User: A phenylalanine beside a proline, in a loop, marks this site on the S1 motif domain of RRP5 from Arabidopsis thaliana. The binder is a nanobody, numbered sequentially, as is the target.

Target: GSVVHAEITEIKPFELRVNFGNSFRGRIHITEVNDASTSDEPFAKFRVGQSISARVVAKPCHTDIKKTQLWELSVK

Starting nanobody: QVQLVESGGRLVQTGGSLRLSCAASGDTFSRYSFGWFRQAPGKEREFVAAIYRDGGSPYYADSVAGRFTISRDNAKNTVALQMNSLKPEDTAIYYCAASRKLSEYTVRLYWGQGTQVTVSS

Modelled complex:
């Protein structure tokens, strides 16, 4: 539930990729953006390089160090 | 504009298998990345799986990884979701989604109407 300041690094087809803290990586699924799943342009308010406030909703589920460890975030 | 029609949803028993299909028409299929999402009664819509236009590895939610397989058939303009080892918690309306990146900053999204999957004990 912690709020973090995250920088958008990539806008992907169904999610935003972000960095936060010193080295943490995260994502915001389209379903965690208000009204995005009913919108033709779900990420219209976001830009690469933009800093946003986001809430941590889950730790990375994978423990495999070869895969990207992505925290699950929300801007709802 | 691309149009999406899901099919294949039905009632199945726990442990069963089901294949969903999403037919895409009205625009060039190869321009789109596709995903499956689902929404159970009283819950918010959640991500299930994605397959990208450029043939990268499909991506899955942890709750379905190893049980579900997303695929696309460029010749038939279809996207499929093979669902194995079904559980009651997989019960939901399943939605096909198409996404096209129009610019560095703009993603355009299209949704199907959904198909109901019910997994009984």
């Amino acid at each position: 539930g912690s709020v973090v300041h995250a920088e958008i690094t990539e806008i992907k087809p169904f999610e935003l990729r972000v960095n936060f803290g010193n080295s943490f990586r995260g994502r915001i699924h389209i379903t965690e953006v208000n009204d995005a799943s009913t919108s033709d342009e779900p990420f219209a308010k976001f830009r690469v390089g933009q800093s946003i406030s986001a809430r941590v909703v889950a730790k990375p589920c994978h423990t495999d160090i070869k895969k990207t460890q992505l925290w699950e975030l929300s801007v709802k | 504009q691309v149009q999406l029609v899901e099919s294949g949803g039905r009632l199945v028993q726990t442990g069963g298998s089901l294949r969903l299909s999403c037919a895409a028409s009205g625009d060039t299929f190869s321009r789109y990345s596709f995903g499956w999402f689902r929404q159970a009664p009283g819950k918010e819509r959640e991500f299930v799986a994605a397959i990208y236009r450029d043939g990268g590895s499909p991506y899955y939610a942890d709750s379905v990884a190893g049980r579900f397989t997303i695929s696309r058939d460029n010749a038939k303009n279809t996207v499929a979701l093979q669902m194995n080892s079904l559980k009651p918690e997989d019960t939901a309306i399943y939605y096909c989604a198409a996404s096209r990146k129009l610019s560095e900053y703009t993603v355009r999204l299209y949704w199907g109407q959904g198909t109901q999957v019910t997994v009984s004990s």

How do they meet?

Reply: That pair, target P13 and F14, is surrounded by binder S33, F37, A50, Y52, S99, V107 and L109. Binder Y59 reaches target R27 and H29, and binder R108 forms a salt bridge with target D40. All structures and binding effects here are computed, not measured. Each candidate is compared with the template, the best design so far.

User: Would E104Y, in CDR3, bind less well than the template?

Reply: No, it is predicted to bind about as well. Neither glutamate nor tyrosine makes steady contact with the target.

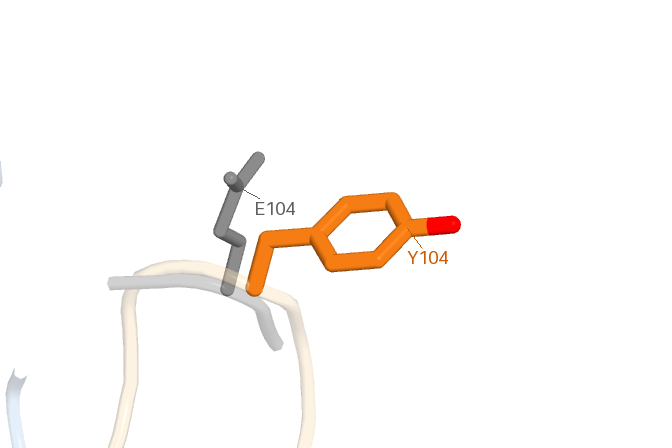
E104Y, with no target residue nearby; close-ups show old side chains gray, new ones orange and target residues blue. The close-ups each come from a single predicted structure, whose polar contacts are dashed; the text counts only contacts that most of the models share.

User: How does E104D compare?

Reply: Predicted binding is comparable. The shorter acid also finds no lasting partner.

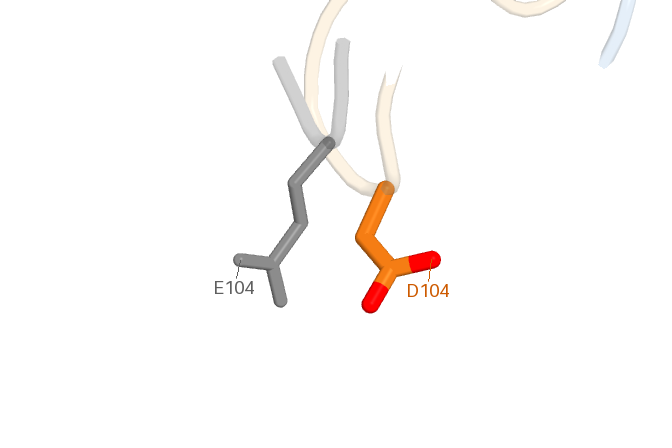
E104D, with no target residue close enough to draw.

User: Do S99L and R108K, both in CDR3, compromise recognition?

Reply: Yes, predicted recognition suffers. In the template, S99 hydrogen-bonds to target P13's backbone and lies against P13 and F14, while R108 pairs with target D40. Leucine adds bulk without a hydroxyl, and lysine reshapes the positive group. The candidate has no reliable pose, so the cause stays open.

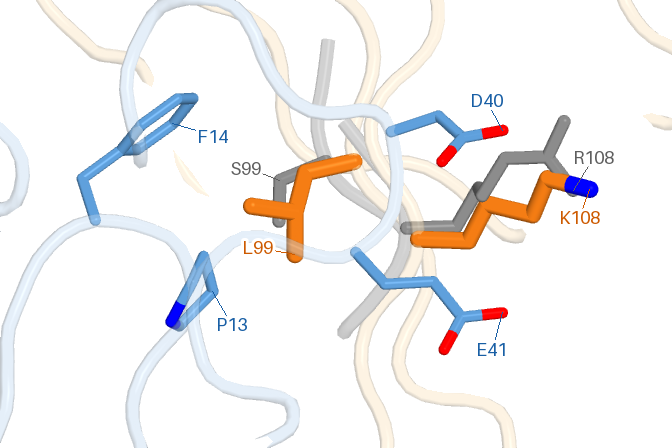
S99L and R108K with target P13, F14, D40 and E41.

User: Would a candidate with S33V and V107K beat the template?

Reply: Probably not; it is predicted to fall short. S33 in CDR1 and V107 in CDR3 both rest on target P13, and V107 also on I11. A charge may suit that nonpolar patch poorly, but the new pose is uncertain and valine could contribute.

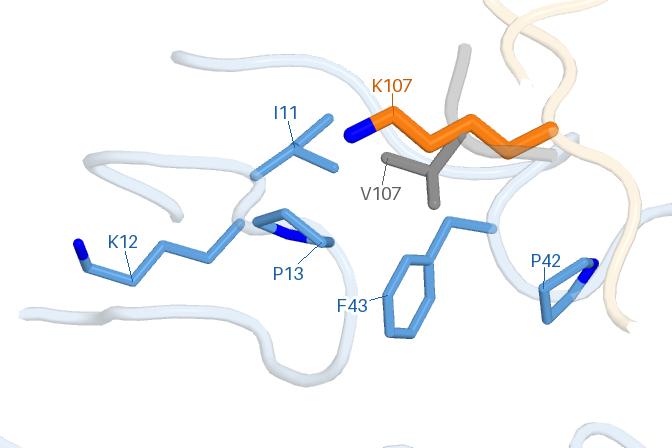
V107K with target I11, K12 and P13.

User: Would G35R with A98T tighten or loosen the grip?

Reply: Loosen it greatly, by prediction. G35 in CDR1 grazes target F14, and A98 in CDR3 has no steady contact. Arginine may not fit where glycine sits, though no dependable pose emerges to show it.

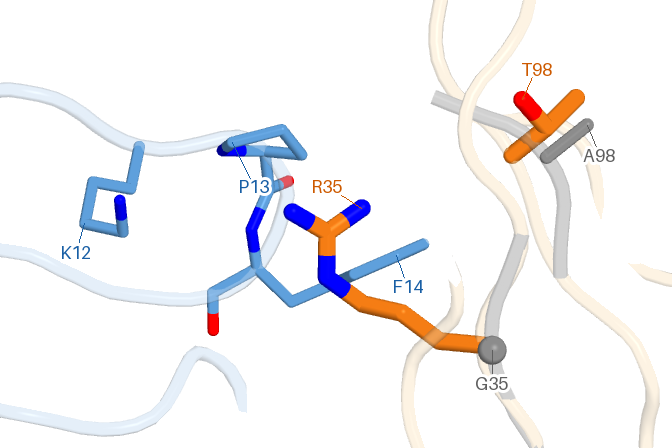
G35R and A98T, laid onto the template's pose, with target K12, P13 and F14.

User: Would K101Q with E104P, in CDR3, bind less well?

Reply: No, it is predicted to bind better, and becomes the template. K101 only brushes target I11, whereas glutamine's amide hydrogen-bonds to its backbone. P104 gains light contact with target I11 and V48 and may stiffen the loop. Neither mutation can take sole credit.

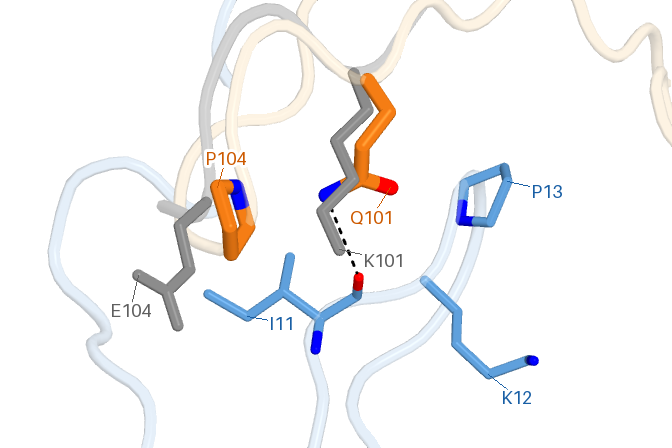
K101Q and E104P with target I11, K12 and P13.

User: How does G35R with Q101H compare?

Reply: Predicted binding is far worse, with no trustworthy pose. Histidine replaces the amide that bonds to target I11. G35R appears in both steep declines, suggesting crowding near target F14, although it is never tried alone.

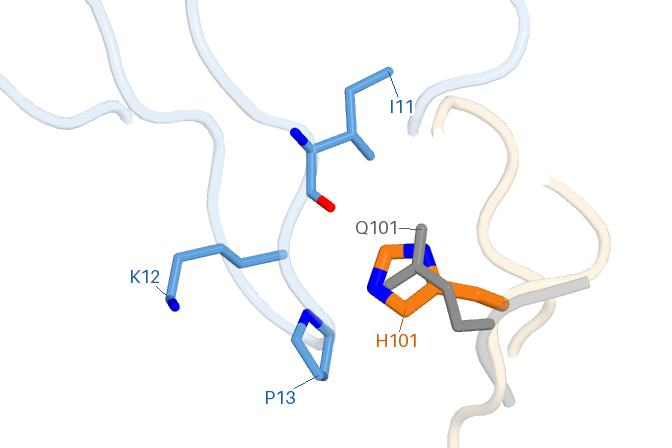
Q101H, laid onto the template's pose, with target I11, K12 and P13.

User: Do F34P and V107Q compromise recognition?

Reply: Yes, in the prediction. Position 34 in CDR1 only skims target F14 either way, but proline could distort the strand. Q107 keeps valine's contact with target P13 and adds K12, while binder Y59 loses its packing against target R27. The proline, the added polarity or both may be responsible.

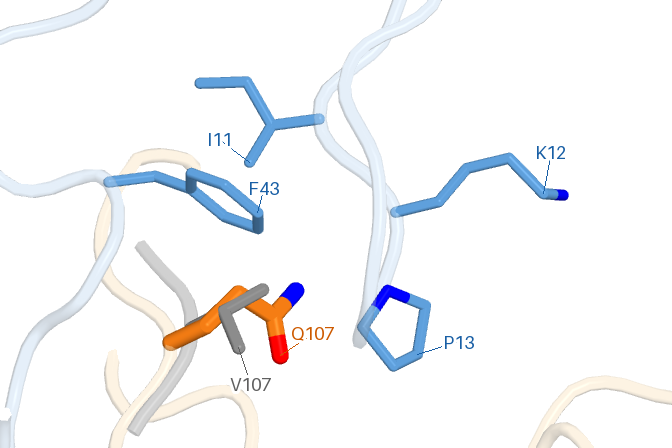
V107Q with target I11, K12, P13 and F43.

User: Would F34V with Y105F beat the template?

Reply: Probably not; they are predicted to be even. V34 still grazes target F14, and F105 in CDR3 leans on target V48 as tyrosine does, so the hydroxyl seems dispensable.

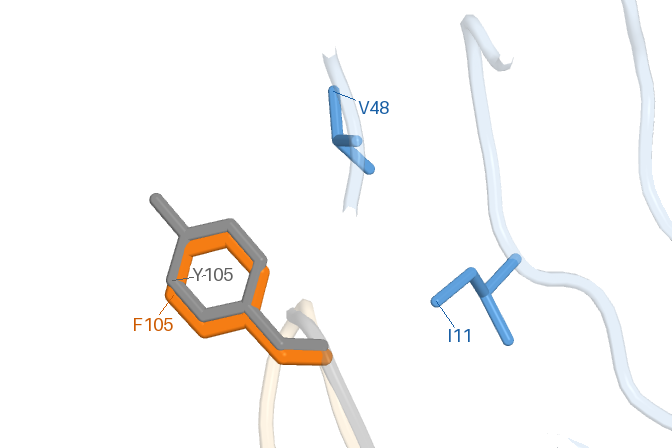
Y105F with target I11 and V48.

User: Would S33G with F34Y tighten or loosen the grip?

Reply: The prediction is a looser grip. Glycine gives up serine's contact with target P13 and just brushes F14, as do both rings at 34. Binder Y52 gains a hydrogen bond to target E15, but Y59 loses one to R27. Thinner cover over P13 is a plausible cause.

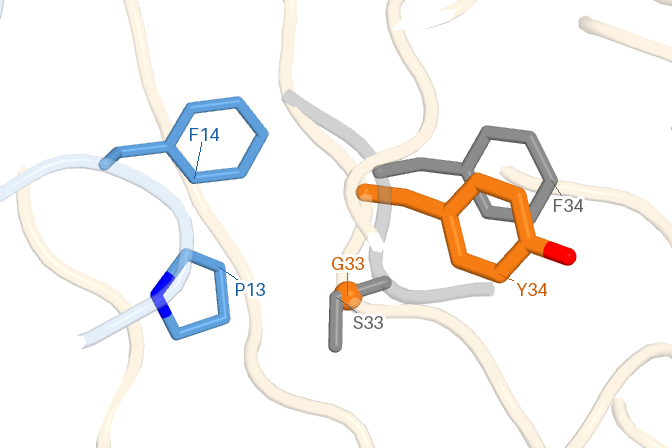
S33G and F34Y with target P13 and F14.

User: Would S99A bind less well?

Reply: No, about as well, as modelled. Alanine drops the hydrogen bond to target P13 but still nestles against P13 and F14. Small size may matter more than the hydroxyl.

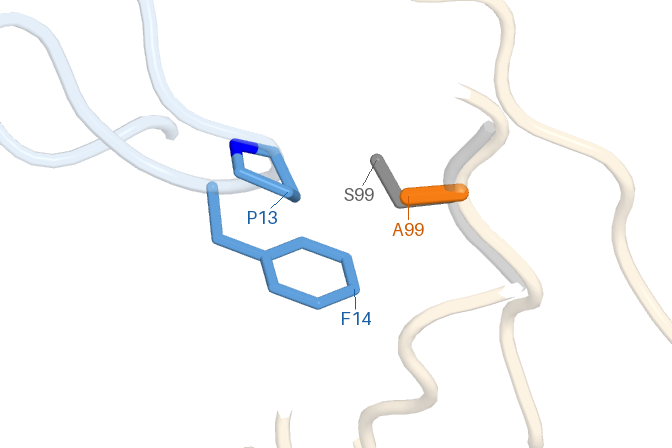
S99A with target P13 and F14.

User: How does L109V, in CDR3, compare?

Reply: It is expected to bind comparably. Valine loses leucine's contacts with target F14 and I30, but keeps P42 and the main-chain hydrogen bond with D40. The lost packing carries no evident cost.

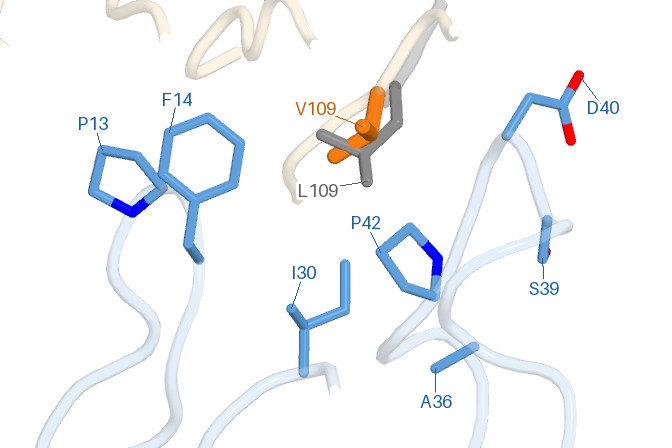
L109V with target F14, I30, D40 and P42.

User: Does S99F compromise recognition?

Reply: Yes, computed recognition declines. The ring reaches target K12 and F43 as well as P13 and F14, but serine's hydrogen bond goes. Binder Q101, Y105 and V107 also lose their holds on target I11, V48 and P13, respectively. Since alanine is tolerated, bulk displacing the loop is the likelier problem.

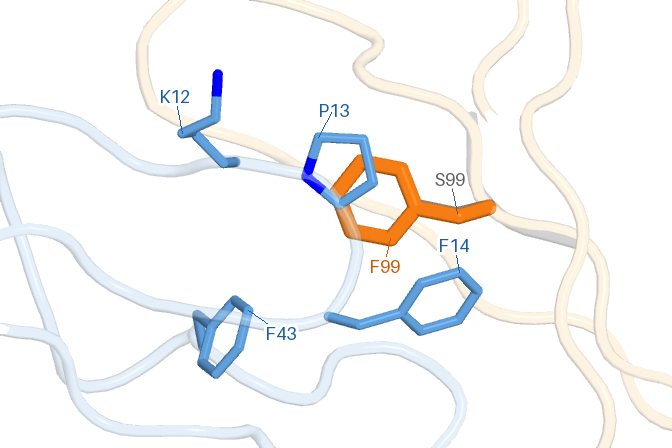
S99F with target K12, P13, F14 and F43.

User: Would A50N, in CDR2, beat the template?

Reply: Most likely, yes, by a large predicted margin, so it becomes the template. Asparagine keeps alanine's contact with target F14 and adds a hydrogen bond to H29. Its short amide seems well suited to a spot between a nonpolar ring and a polar one. The gain comes despite binder Y59 losing its hydrogen bond to target R27.

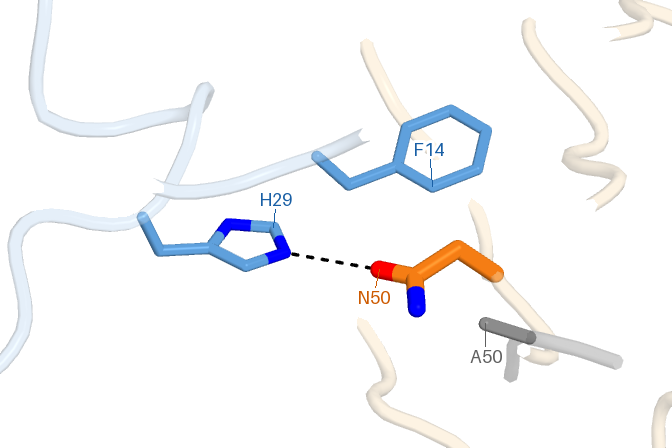
A50N with target F14 and H29.

User: Would S33Y with Y105R tighten or loosen the grip?

Reply: Loosen it, as computed. Y33 touches target P13 and F14 as serine now does, but binder Y52 loses its contacts with K12, P13 and F14's backbone, suggesting the new ring crowds it out. Y105 grazes target I11, and arginine adds only faint contacts with F46 and R47. Either mutation could contribute.

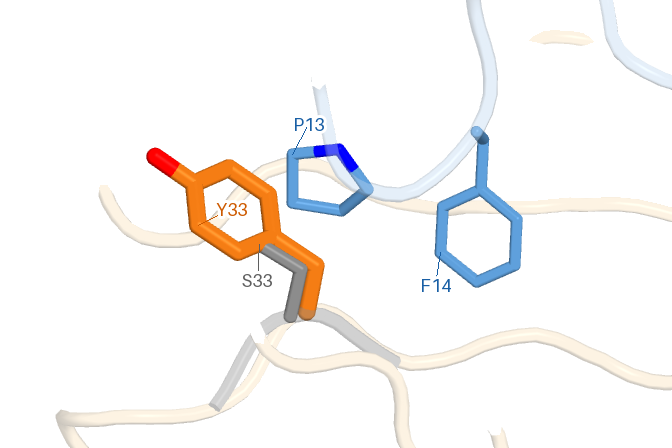
S33Y with target P13 and F14.

User: Would L109W bind less well?

Reply: Yes, less well, in the prediction. Tryptophan keeps leucine's contacts with target F14, D40 and P42, adds I30 and hydrogen-bonds to P13's backbone. Binder R45 loses its hydrogen bond to target S37, but the contacts don't clearly explain the decline.

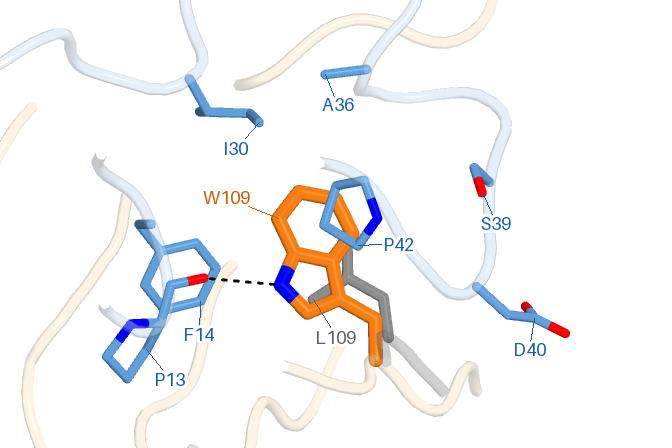
L109W with target P13, F14, I30, D40 and P42.

User: How does T28I, in CDR1, compare?

Reply: Modelled binding is comparable. Neither residue steadily touches the target, so the added hydrophobicity has nothing there to engage.

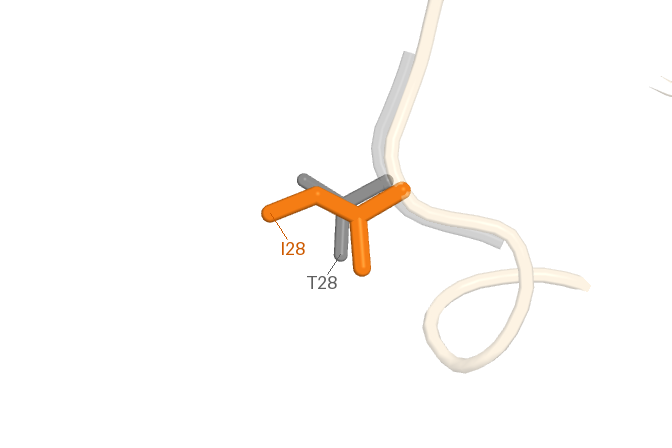
T28I, with no target residue close enough to draw.

User: Do S99F and Y105H compromise recognition?

Reply: Yes, predicted recognition is poorer. F99 trades serine's hydrogen bond for contact with target I30 and P42. H105 meets target R47 and V48, bonding to the latter's backbone. However, binder F37 leaves target F14, and binder R45 loses its bond to S37. This fits the earlier trouble with bulk at 99, though histidine's share is unknown.

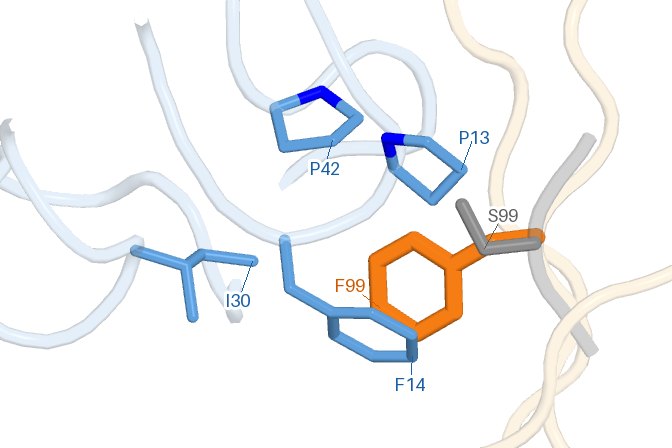
S99F with target P13, F14, I30 and P42.

User: Would S99A with L109W beat the template?

Reply: Most likely, yes; it is predicted to bind better and becomes the template. A99 touches only target P13, while W109 covers P13, F14 and P42, giving up leucine's main-chain bond with D40. Binder F37 regains target I30. Alone, L109W is unfavorable and S99A is neutral on an earlier template, so they appear to cooperate. Removing the hydroxyl may let the large ring settle.

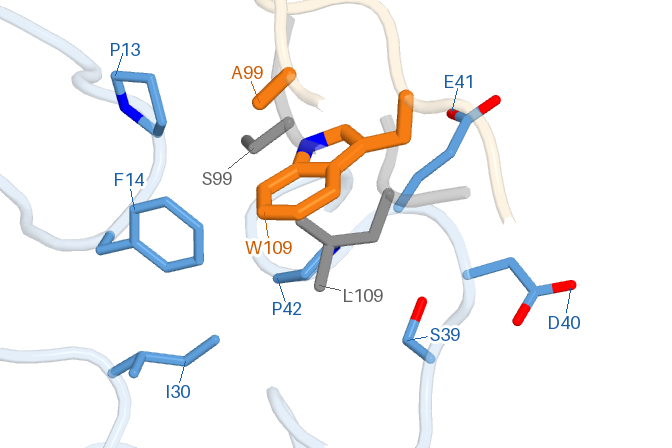
S99A and L109W with target P13, F14, D40 and P42.

User: Which design comes out best overall?

Reply: The one carrying A50N, S99A, K101Q, E104P and L109W. It has a confidently modelled interface and is predicted to bind far better than the start.

Final nanobody: QVQLVESGGRLVQTGGSLRLSCAASGDTFSRYSFGWFRQAPGKEREFVANIYRDGGSPYYADSVAGRFTISRDNAKNTVALQMNSLKPEDTAIYYCAAARQLSPYTVRWYWGQGTQVTVSS

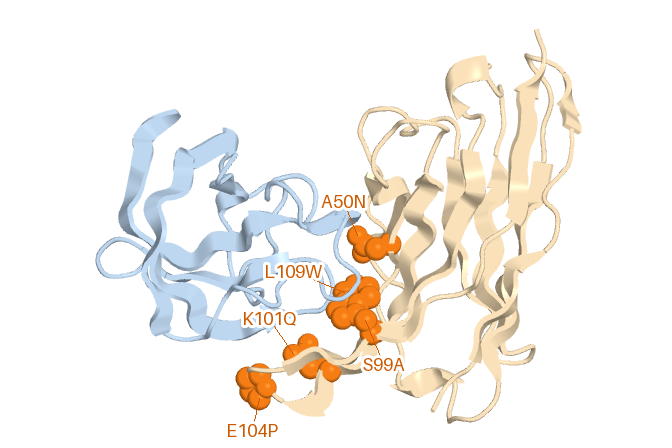
The final complex, target pale blue and binder pale orange, with side chains that differ from the start as orange spheres.

User: What does this target want from a binder?

Reply: The predictions favor a close, largely nonpolar cradle around target P13 and F14, built from binder F37, F47, Y52, V107 and W109, with small residues at 33 and 99. Tryptophan at 109 is favored only alongside alanine at 99.

Around that cradle, they favor well-placed hydrogen bonds. The clearest is from binder N50 to target H29. Q101 and P104, favored as a pair, engage target I11's backbone, while framework R45 and W111 hold the stretch around target S37 and D40. Position 28 and the hydroxyl of Y105 seem to matter little.

The predictions argue against bulk at 99 and, less certainly because other mutations accompany them, against arginine at 35, proline at 34, polar residues at 107 and replacing S33. Extra contacts alone are a poor guide, especially when a larger side chain displaces its neighbors.